How a nanobody's side chains meet methylmalonyl-CoA epimerase

The target is methylmalonyl-CoA epimerase from Chloroflexota, an enzyme that interconverts the two mirror-image forms of methylmalonyl-CoA. The site considered here poses a mixed chemical problem. Much of it is greasy, built from leucine, valine, phenylalanine and proline side chains. Beside these lie small residues whose backbone is open to hydrogen bonding, a few polar side chains and an acidic glutamate. A good binder must fill the greasy parts, satisfy the polar parts and avoid burying a charge that has no partner.

The binder is a nanobody, a single antibody domain that reaches its target mainly through three loops, CDR1, CDR2 and CDR3. Structures and outcomes alike are computed, not measured, and any of them may prove mistaken.

Target sequence: MGIEGLLKVGIAVKDLEEAKRLFGQVFGLASEGEDTYEPLSMRYSLSSLGNMLLELIQPTGPEGPIARFIKNHGEGLQHICFTVSDIEEVMKQLKQQGIEFVPESPFELDAAFGRAKFAFARPRAFNGVIVEFVEVVRPAA
Starting nanobody sequence: QVQLVESGGALVQPGGSLRLSCAASGFSVSEYNMRWYRQAPGKEREWVAGMISLINAISYEDSVKGRFTISRDDARNTVYLQMNSLKPEDTAVYYCNVGLNVQYWGQGTQVTVSS

Predicted structure:
């Protein structure tokens, strides 16, 4: 299985600019990449620390996974993300262990850190934790 | 012990170029996210460029995209910032940075862009 490392932790927030200000003031973390992903109705900011990323994520409307998370759980830690070398093979091996993904196939998009494929495991498989897998196809340059 | 030492800052004319160096010791630049910041007089320190070591990704603040290039030399344990098409607003002290158990900063190197 091609797990390469822990890339990021995602935090769902109601107000991205306020969260950026707080994390910037308290921890000295600058926003090092921001984008809006309209298909999932979210806007996010990335900051680096050590060899990892902290992702602050705000919903851009009443629908979508971040809005749903906040409605059901409030603001907080929403997911952890692992990098992988071959996302299709990782998904195949995890499915053989009974782990489910939604959607069943990885999706590909341009993220602030590059062109990448993404998959999300159902949190039931990981003690309620949303686990994301990312294969970076082309790192940002 | 962790140290970062910047060099290469100078006075240059607008449109000129400089290459800054950050010599690191006490850790490997290939294993951690290395970043450049800058601070102009009377302003807050701002992020300029960074490297995400795990995925070999690079990012830049919008105002320097296309003009600045971050790179590293693992054998020399050194990070670089190649600055082209320099503008007066790029005038600042430039710092390299790594976040390990705490934030580590170099002493800074002065870049002045003036005719």
């Amino acid at each position: 299985m091609g797990i390469e490392g822990l890339l990021k932790v995602g935090i769902a927030v109601k107000d991205l600019e306020e969260a950026k200000r707080l994390f910037g003031q308290v921890f000295g973390l600058a926003s090092e990449g921001e984008d809006t992903y309209e298909p999932l109705s979210m806007r996010y900011s990335l900051s680096s620390l050590g060899n990892m990323l902290l992702e602050l994520i705000q919903p851009t409307g009443p629908e979508g996974p971040i809005a749903r998370f906040i409605k059901n759980h409030g603001e907080g830690l929403q997911h952890i993300c692992f990098t992988v070398s071959d996302i299709e093979e990782v998904m195949k091996q995890l499915k053989q262990q009974g782990i489910e993904f939604v959607p069943e196939s990885p999706f590909e998009l341009d993220a602030a850190f590059g062109r990448a494929k993404f998959a999300f495991a159902r949190p039931r498989a990981f003690n309620g934790v949303i686990v994301e897998f990312v294969e970076v196809v082309r790192p940002a340059a | 012990q962790v140290q970062l030492v910047e060099s290469g800052g100078a006075l240059v004319q607008p449109g000129g170029s400089l290459r800054l160096s950050c010599a690191a010791s006490g850790f490997s630049v290939s294993e951690y996210n290395m970043r450049w910041y800058r601070q102009a007089p009377g302003k807050e320190r701002e992020w300029v460029a960074g490297m995400i070591s795990l995925i070999n990704a690079i990012s830049y603040e919008d105002s320097v995209k296309g003009r600045f290039t971050i790179s590293r030399d693992d054998a020399r344990n050194t990070v670089y910032l190649q600055m082209n098409s320099l503008k007066p607003e790029d005038t600042a002290v430039y710092y390299c940075n790594v976040g390990l158990n705490v934030q580590y900063w170099g002493q800074g190197t002065q870049v002045t862009v003036s005719s």

Residues are numbered sequentially along each chain, not by an antibody scheme. In the starting model, CDR1 lies along the target's Ser48–Met52 stretch, CDR2 covers Leu7, Phe113 and Pro139, and CDR3 meets Gly50. Each candidate below is compared with the best design so far.

1. What happens at the CDR1 tip with Tyr32→Asn? The mutation is predicted to strongly destabilize the complex, so the starting design stays. Tyr32 of the binder rests its ring against Gly50 of the target, whereas the model cannot place Asn32 reliably at all. A likely reason is that asparagine is smaller and polar, and so a poor replacement for an aromatic ring.

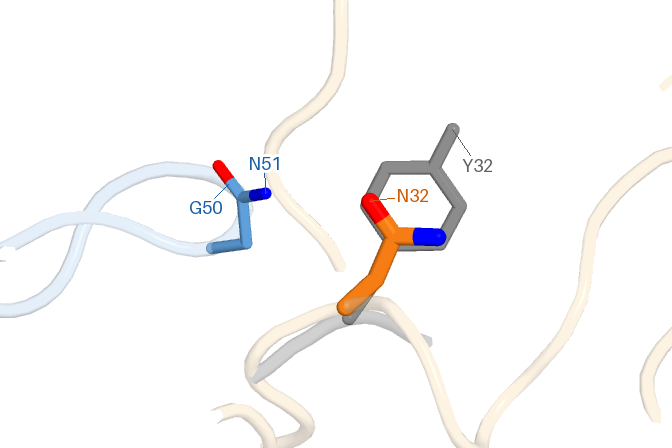
Close-up of Tyr32→Asn, with the old side chain in gray, the new one in orange and the target's Gly50 and Asn51 in blue. Here and below, any dashes link polar atoms that lie close in one sampled model; only those that persist from model to model count as bonds in the text.

2. Can a greasy but non-aromatic residue serve at the same position, when CDR2 also changes, in Tyr32→Leu + Ala57→Gly? This candidate is predicted to destabilize the complex, plainly though not drastically, and it is set aside. Leu32 still packs against the target's Gly50. In CDR2, Ala57 had packed against Phe113 and Pro139, but Gly57 keeps only a slight touch on Phe113. Its neighbor Ile58 also loses a backbone hydrogen bond to Ala140 and its packing on Ala141. Glycine has no side chain to fill the space, which may contribute, but the two mutations cannot be separated.

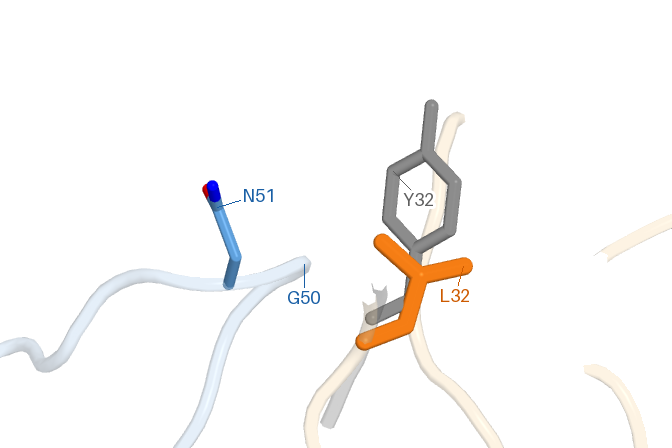
Close-up of Tyr32→Leu beside the target's Gly50 and Asn51.

3. How does CDR2 respond to Ser53→Gly + Leu54→Phe? The pair is predicted to strongly destabilize the complex, and the starting design is kept. Ser53 makes only marginal contact with the target's Asn51, while Leu54 packs against Gly5 and Leu7. Neither replacement settles into a dependable position in the model. Phenylalanine is bulkier than leucine and may not fit the same space, though the loss could also come from Gly53.

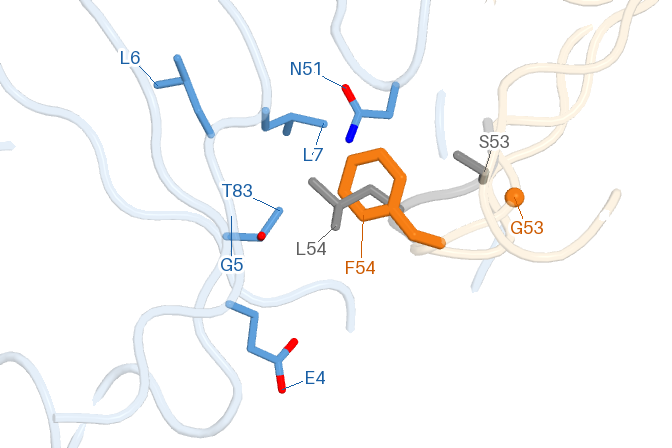
Close-up of Ser53→Gly and Leu54→Phe, with target residues including Gly5, Leu7 and Asn51.

4. What do two neighboring changes in CDR1 do, Tyr32→Met + Asn33→Asp? Together they are predicted to strongly destabilize the complex, so nothing is carried forward. Asn33 is a busy residue: it packs on the target's Ser48, Gly50 and Asn51, shares a backbone-to-backbone hydrogen bond with Gly50, and uses its side chain to hydrogen-bond the backbone of Gly50 and Met52. With Met32 and Asp33, the model gives no trustworthy placement for either residue. Aspartate puts a negative charge where a neutral amide had been, a plausible cause, but Met32 may share the blame.

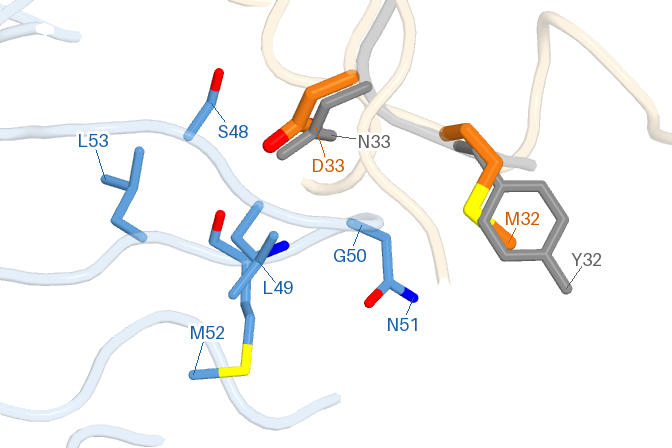
Close-up of Tyr32→Met and Asn33→Asp near target residues Ser48 to Leu53.

5. Is a smaller polar residue enough at position 33, as in Asn33→Ser? This single mutation is predicted to strongly destabilize the complex, and the best design so far is still the starting one. The contacts of Asn33 with Ser48, Gly50, Asn51 and Met52 on the target are no longer modelled with confidence. Serine is polar too, but it is shorter and lacks the amide group, so it probably cannot make the same set of contacts.

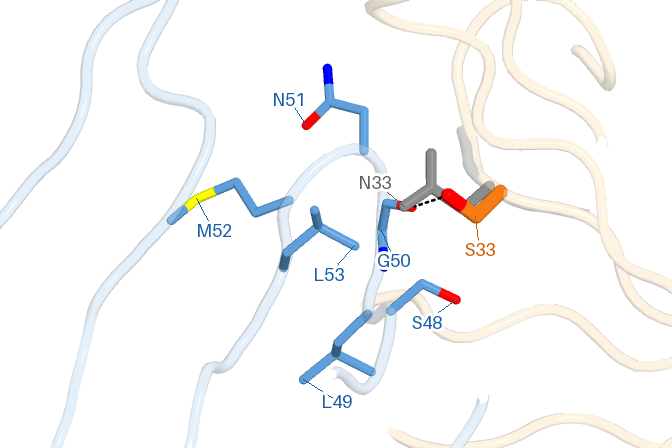
Close-up of Asn33→Ser near target residues Ser48 to Leu53.

6. What does a long, charged side chain do in the middle of CDR2, in Leu54→Arg? It is predicted to strongly destabilize the complex, and the mutation is not kept. Leu54 packs on the target's Gly5 and Leu7, and Arg54 finds no well-defined place there. The likely problem is a positive charge set against a largely greasy surface.

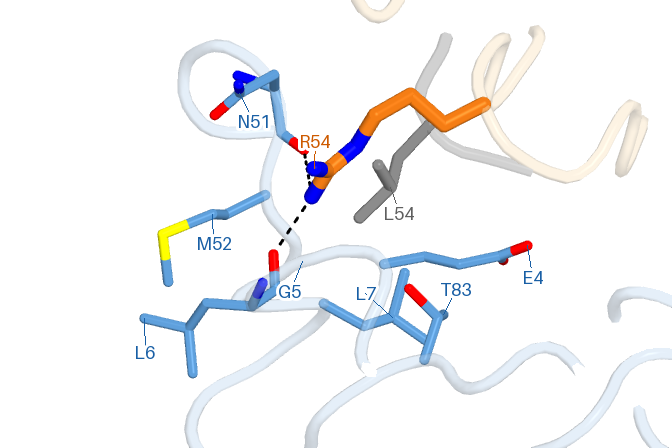
Close-up of Leu54→Arg with target residues including Gly5, Leu7 and Asn51.

7. What does a side chain add in CDR3, where glycine has none, in Gly99→Met? The mutation is predicted to stabilize the complex, and Met99 becomes part of the best design so far. Gly99 offers only a backbone hydrogen bond to the target's Gly50. Met99 keeps that bond and also packs against Leu49. Elsewhere, the side chain of Gln103 gains a hydrogen bond to the backbone of Gly28, while those from Asn33 to the Gly50 backbone and from Arg35 to the Ser48 backbone disappear. The new greasy contact probably outweighs those losses.

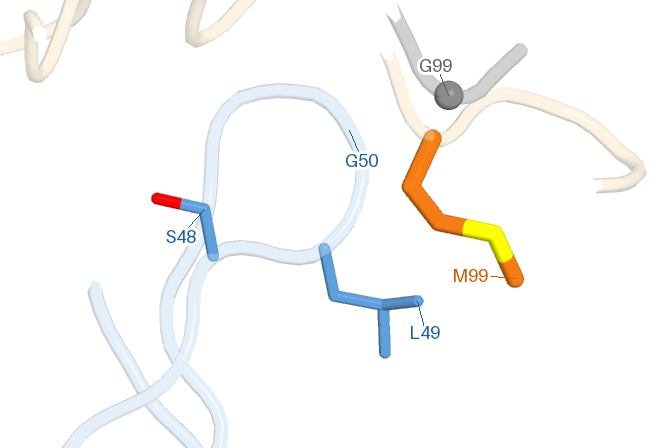
Close-up of Gly99→Met with the target's Ser48, Leu49 and Gly50.

8. Does Asn33→Ser behave differently now that Met99 is present? It is again predicted to strongly destabilize the complex, so Asn33 remains. In this background Asn33 hydrogen-bonds to the target's Ser48, packs on Ser48 and Asn51, bonds backbone to backbone with Gly50, and reaches the Met52 backbone with its side chain. Ser33 has no confidently modelled counterpart to any of this. The shorter side chain again seems unable to stand in for the amide.

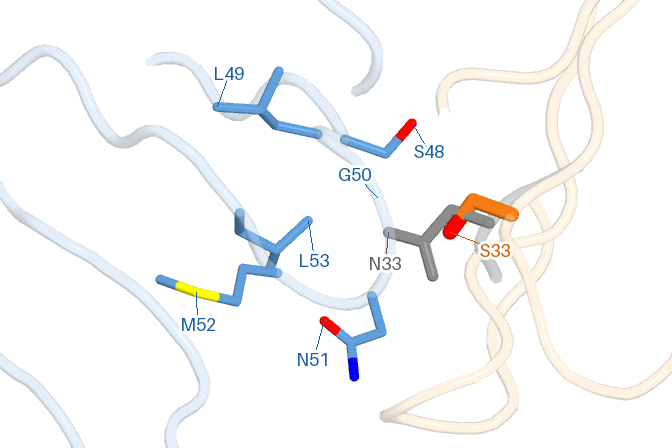
Close-up of Asn33→Ser in the Met99 background, near target residues Ser48 to Leu53.

9. How much does one carbon matter at the end of CDR2, in Ile58→Val? The mutation is predicted to leave the stability of the complex about the same, so Ile58 stays. Both residues share a backbone-to-backbone hydrogen bond with the target's Ala140 and pack on Ala141. With Val58, the neighboring Ala57 also packs on Pro139. Valine and isoleucine are similar in shape and greasiness, which fits the even result.

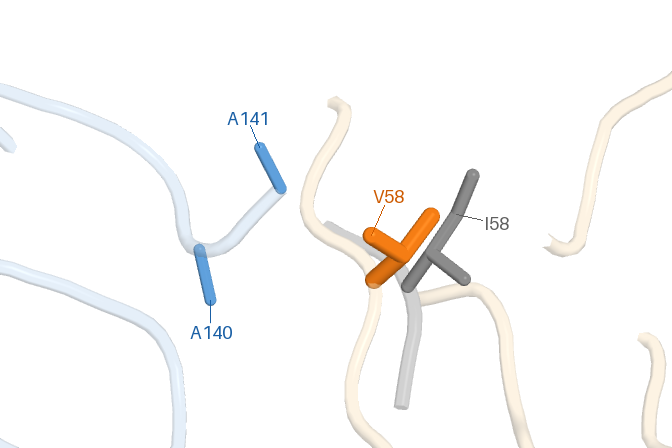
Close-up of Ile58→Val with the target's Ala140 and Ala141.

10. What follows from a negative charge in CDR2, in Ser53→Asp? The mutation is predicted to strongly destabilize the complex, and Ser53 is retained. The slight contact between Ser53 and the target's Asn51 gives way to no lasting contact from Asp53. Yet three side-chain hydrogen bonds to the target's backbone appear elsewhere: Asn33 to Gly50, Arg35 to Ser48 and Ser59 to Glu32. The contacts therefore do not explain the size of the loss.

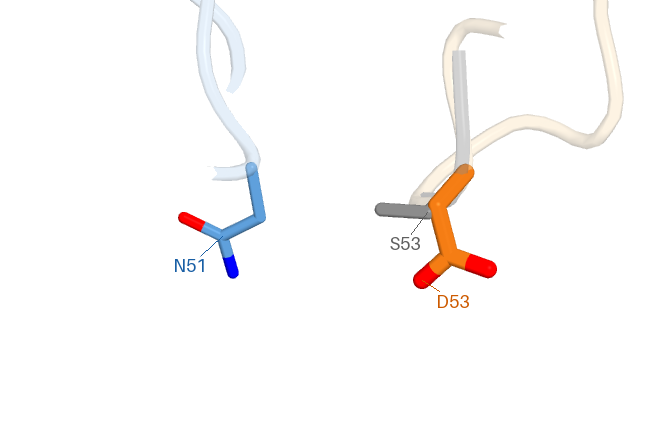
Close-up of Ser53→Asp with the target's Asn51.

11. Can greasy and rigid residues replace two anchors at once, in Asn33→Leu + Ile58→Pro? The pair is predicted to strongly destabilize the complex and is dropped. Asn33 had its hydrogen bonds and packing along the target's Ser48–Met52 stretch, and Ile58 had its backbone bond to Ala140 and packing on Ala141. Neither Leu33 nor Pro58 is placed convincingly in the model. Leucine's side chain cannot hydrogen-bond, a probable handicap at position 33, but Pro58 may be harmful as well.

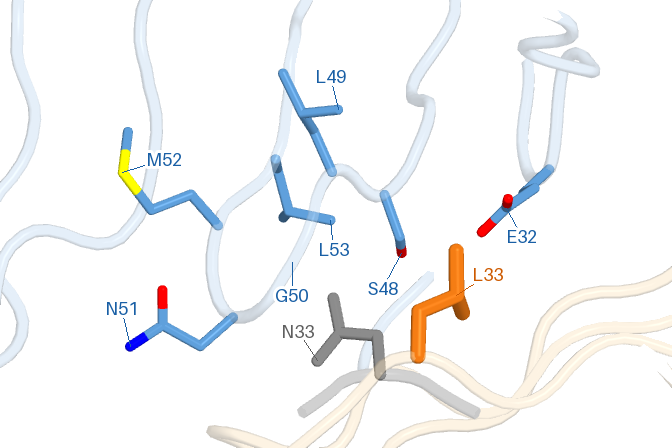
Close-up of Asn33→Leu with target residues including Ser48, Gly50, Asn51 and Met52.

12. Is touching Gly50 sufficient at position 32, as tested by Tyr32→Lys? This mutation is predicted to strongly destabilize the complex, and Tyr32 holds its place. Lys32 does still pack on the target's Gly50. Meanwhile Asn33 loses its hydrogen bond to Ser48, and Ile58 loses both its backbone bond to Ala140 and its packing on Ala141. A flexible, charged chain is probably a weaker support here than an aromatic ring, even when it reaches the same residue.

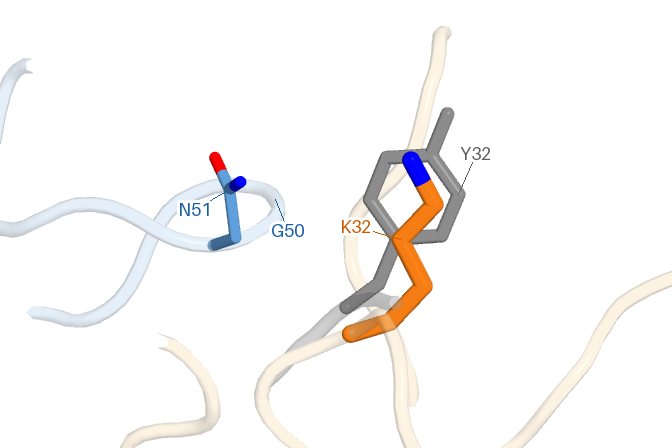
Close-up of Tyr32→Lys with the target's Gly50 and Asn51.

13. What do two CDR2 changes do together, Ser53→Thr + Ile58→Arg? This candidate is predicted to stabilize the complex, and both mutations join the best design so far. Thr53 makes no lasting contact with the target, where Ser53 had only grazed Asn51. Arg58 keeps the backbone bond to Ala140 and the packing on Ala141 that Ile58 had. The listed contacts show what is preserved rather than what is gained, so the source of the improvement stays open, as does each mutation's share in it.

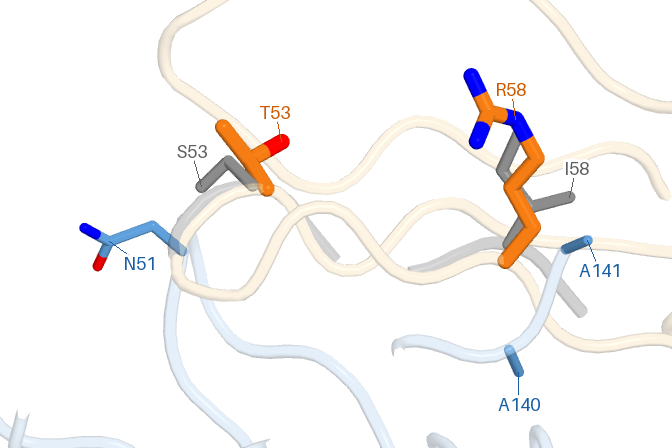
Close-up of Ser53→Thr and Ile58→Arg with the target's Asn51, Ala140 and Ala141.

14. How do a small residue in CDR1 and an aromatic one in CDR2 fare, in Tyr32→Thr + Arg58→Tyr? They are predicted to strongly destabilize the complex, so Tyr32 and Arg58 both stay. Tyr32 had packed on the target's Gly50, and Arg58 had held Ala140 through its backbone while packing on Ala141. The model supports no definite position for either newcomer. Threonine lacks the ring that rested on Gly50, which may matter, though Tyr58 could be equally responsible.

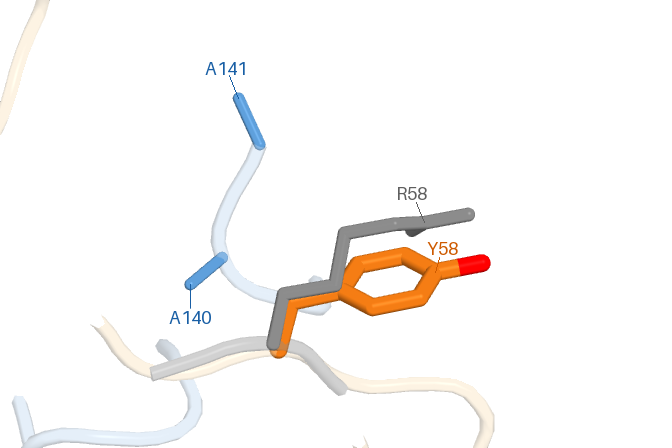
Close-up of Arg58→Tyr with the target's Ala140 and Ala141.

15. Do residues at the margin of the interface matter, in Asn56→Ile + Ser59→Ala? The pair is predicted to strongly destabilize the complex, and it is not adopted. Asn56 only skims the target's Pro139 and Ala140, and Ile56 still skims Pro139. Ser59 and Ala59 alike make slight contact with Glu32. Leu54 even gains packing on Asn51. Nothing in these contacts accounts for so large a loss, and the two mutations are not separated.

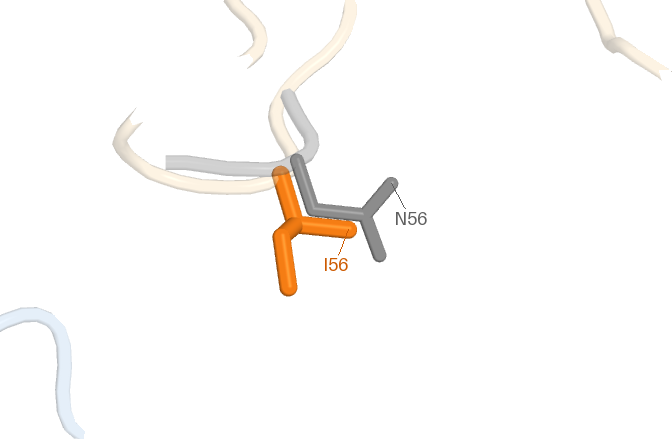
Close-up of Asn56→Ile, where no target residue is close enough to be drawn.

16. What if CDR1 loses a hydroxyl and a charged side chain together, in Tyr32→Phe + Arg35→Gly? The candidate is predicted to stabilize the complex, and both mutations are carried forward. Phe32 packs on the target's Gly50 just as Tyr32 did. Arg35 had packed on Glu32 and Ser48 and formed a salt bridge with Glu32, all of which Gly35 gives up. In exchange, Thr53 now packs on Asn51, and Met99 packs on Ser48. Phenylalanine retains the aromatic ring, which probably helps position 32 tolerate the change, but which mutation brings the gain is unknown.

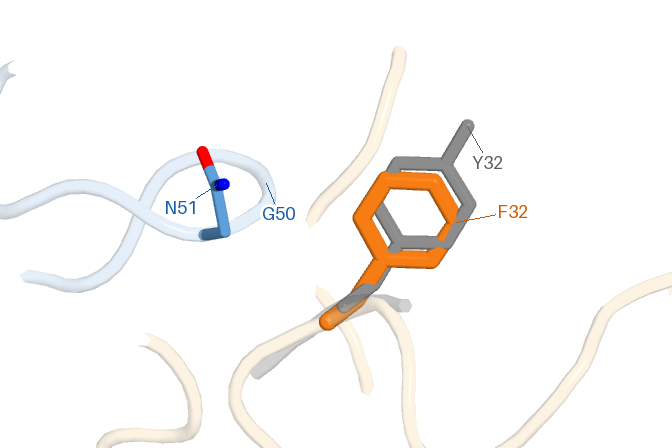
Close-up of Tyr32→Phe with the target's Gly50 and Asn51.

17. What happens when the hydroxyl returns and CDR3 gains a large ring, in Phe32→Tyr + Leu100→Trp? This candidate is predicted to strongly destabilize the complex, so Phe32 and Leu100 remain. Phe32 had packed on the target's Gly50, while Leu100 had only lightly touched Leu49 and Gly50. Neither Tyr32 nor Trp100 is confidently positioned. Tyr32 served in earlier best designs, so the much bulkier tryptophan is the likelier suspect, though no candidate tests it alone.

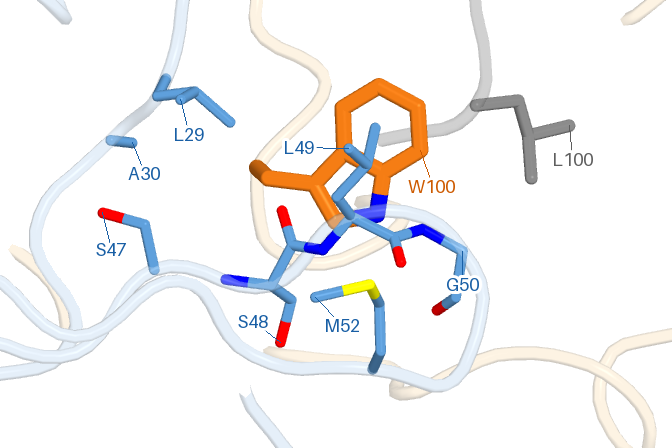
Close-up of Leu100→Trp, the variant laid onto the earlier design's pose, with target residues including Ser48, Leu49 and Gly50.

The overall best design is therefore the one carrying Tyr32→Phe, Arg35→Gly, Ser53→Thr, Ile58→Arg and Gly99→Met. It is predicted to form a far more stable complex than the starting design, and its interface is modelled with confidence.

Final nanobody sequence: QVQLVESGGALVQPGGSLRLSCAASGFSVSEFNMGWYRQAPGKEREWVAGMITLINARSYEDSVKGRFTISRDDARNTVYLQMNSLKPEDTAVYYCNVMLNVQYWGQGTQVTVSS

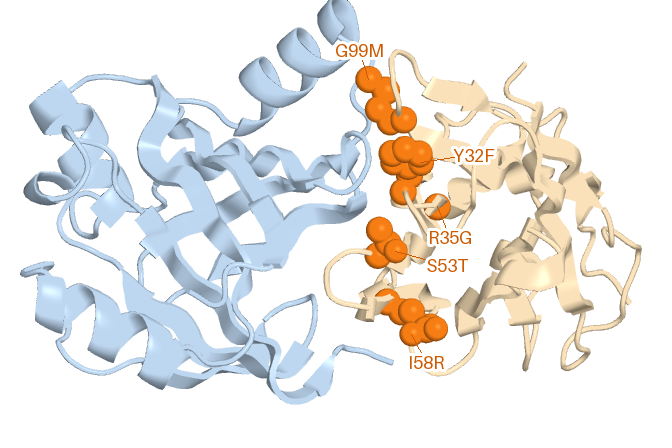
The whole final complex, with the target in pale blue, the binder in pale orange and the side chains that differ from the start as orange spheres.

What does this target want from a binder? The predictions favor an aromatic residue at position 32, resting on the target's Gly50. Tyrosine and phenylalanine both appear in best designs, while asparagine and lysine fail alone, and leucine, methionine and threonine fail alongside other mutations. Position 33 calls for asparagine, whose amide and backbone together hold the Ser48–Met52 stretch. Serine fails there twice on its own, and aspartate and leucine fail in pairs.

In CDR2, position 54 favors leucine against Gly5 and Leu7. Arginine is predicted to be harmful there, and phenylalanine is doubtful because it was tested only with Gly53. Position 58 needs a residue that keeps the backbone bond to Ala140 and the packing on Ala141: isoleucine and valine are about equal, and arginine does well in company with Thr53. Proline and tyrosine are poor bets there, though neither was tested alone. At position 53, aspartate is best avoided, while threonine is acceptable in the best design. The final model also has Ile55 filling the greasy pocket formed by Leu7, Thr83, Phe113 and Val136, a position no candidate tests.

In CDR3, position 99 rewards a flexible greasy side chain: methionine packs on Leu29, Ser48 and Leu49 while its backbone holds Gly50. A tryptophan next door at position 100 looks risky. Finally, the salt bridge from Arg35 to the target's Glu32 appears dispensable, at least when Phe32 is present. For this site, the predictions favor well-fitted greasy and aromatic contacts, together with the hydrogen bonds of Asn33, over added charge.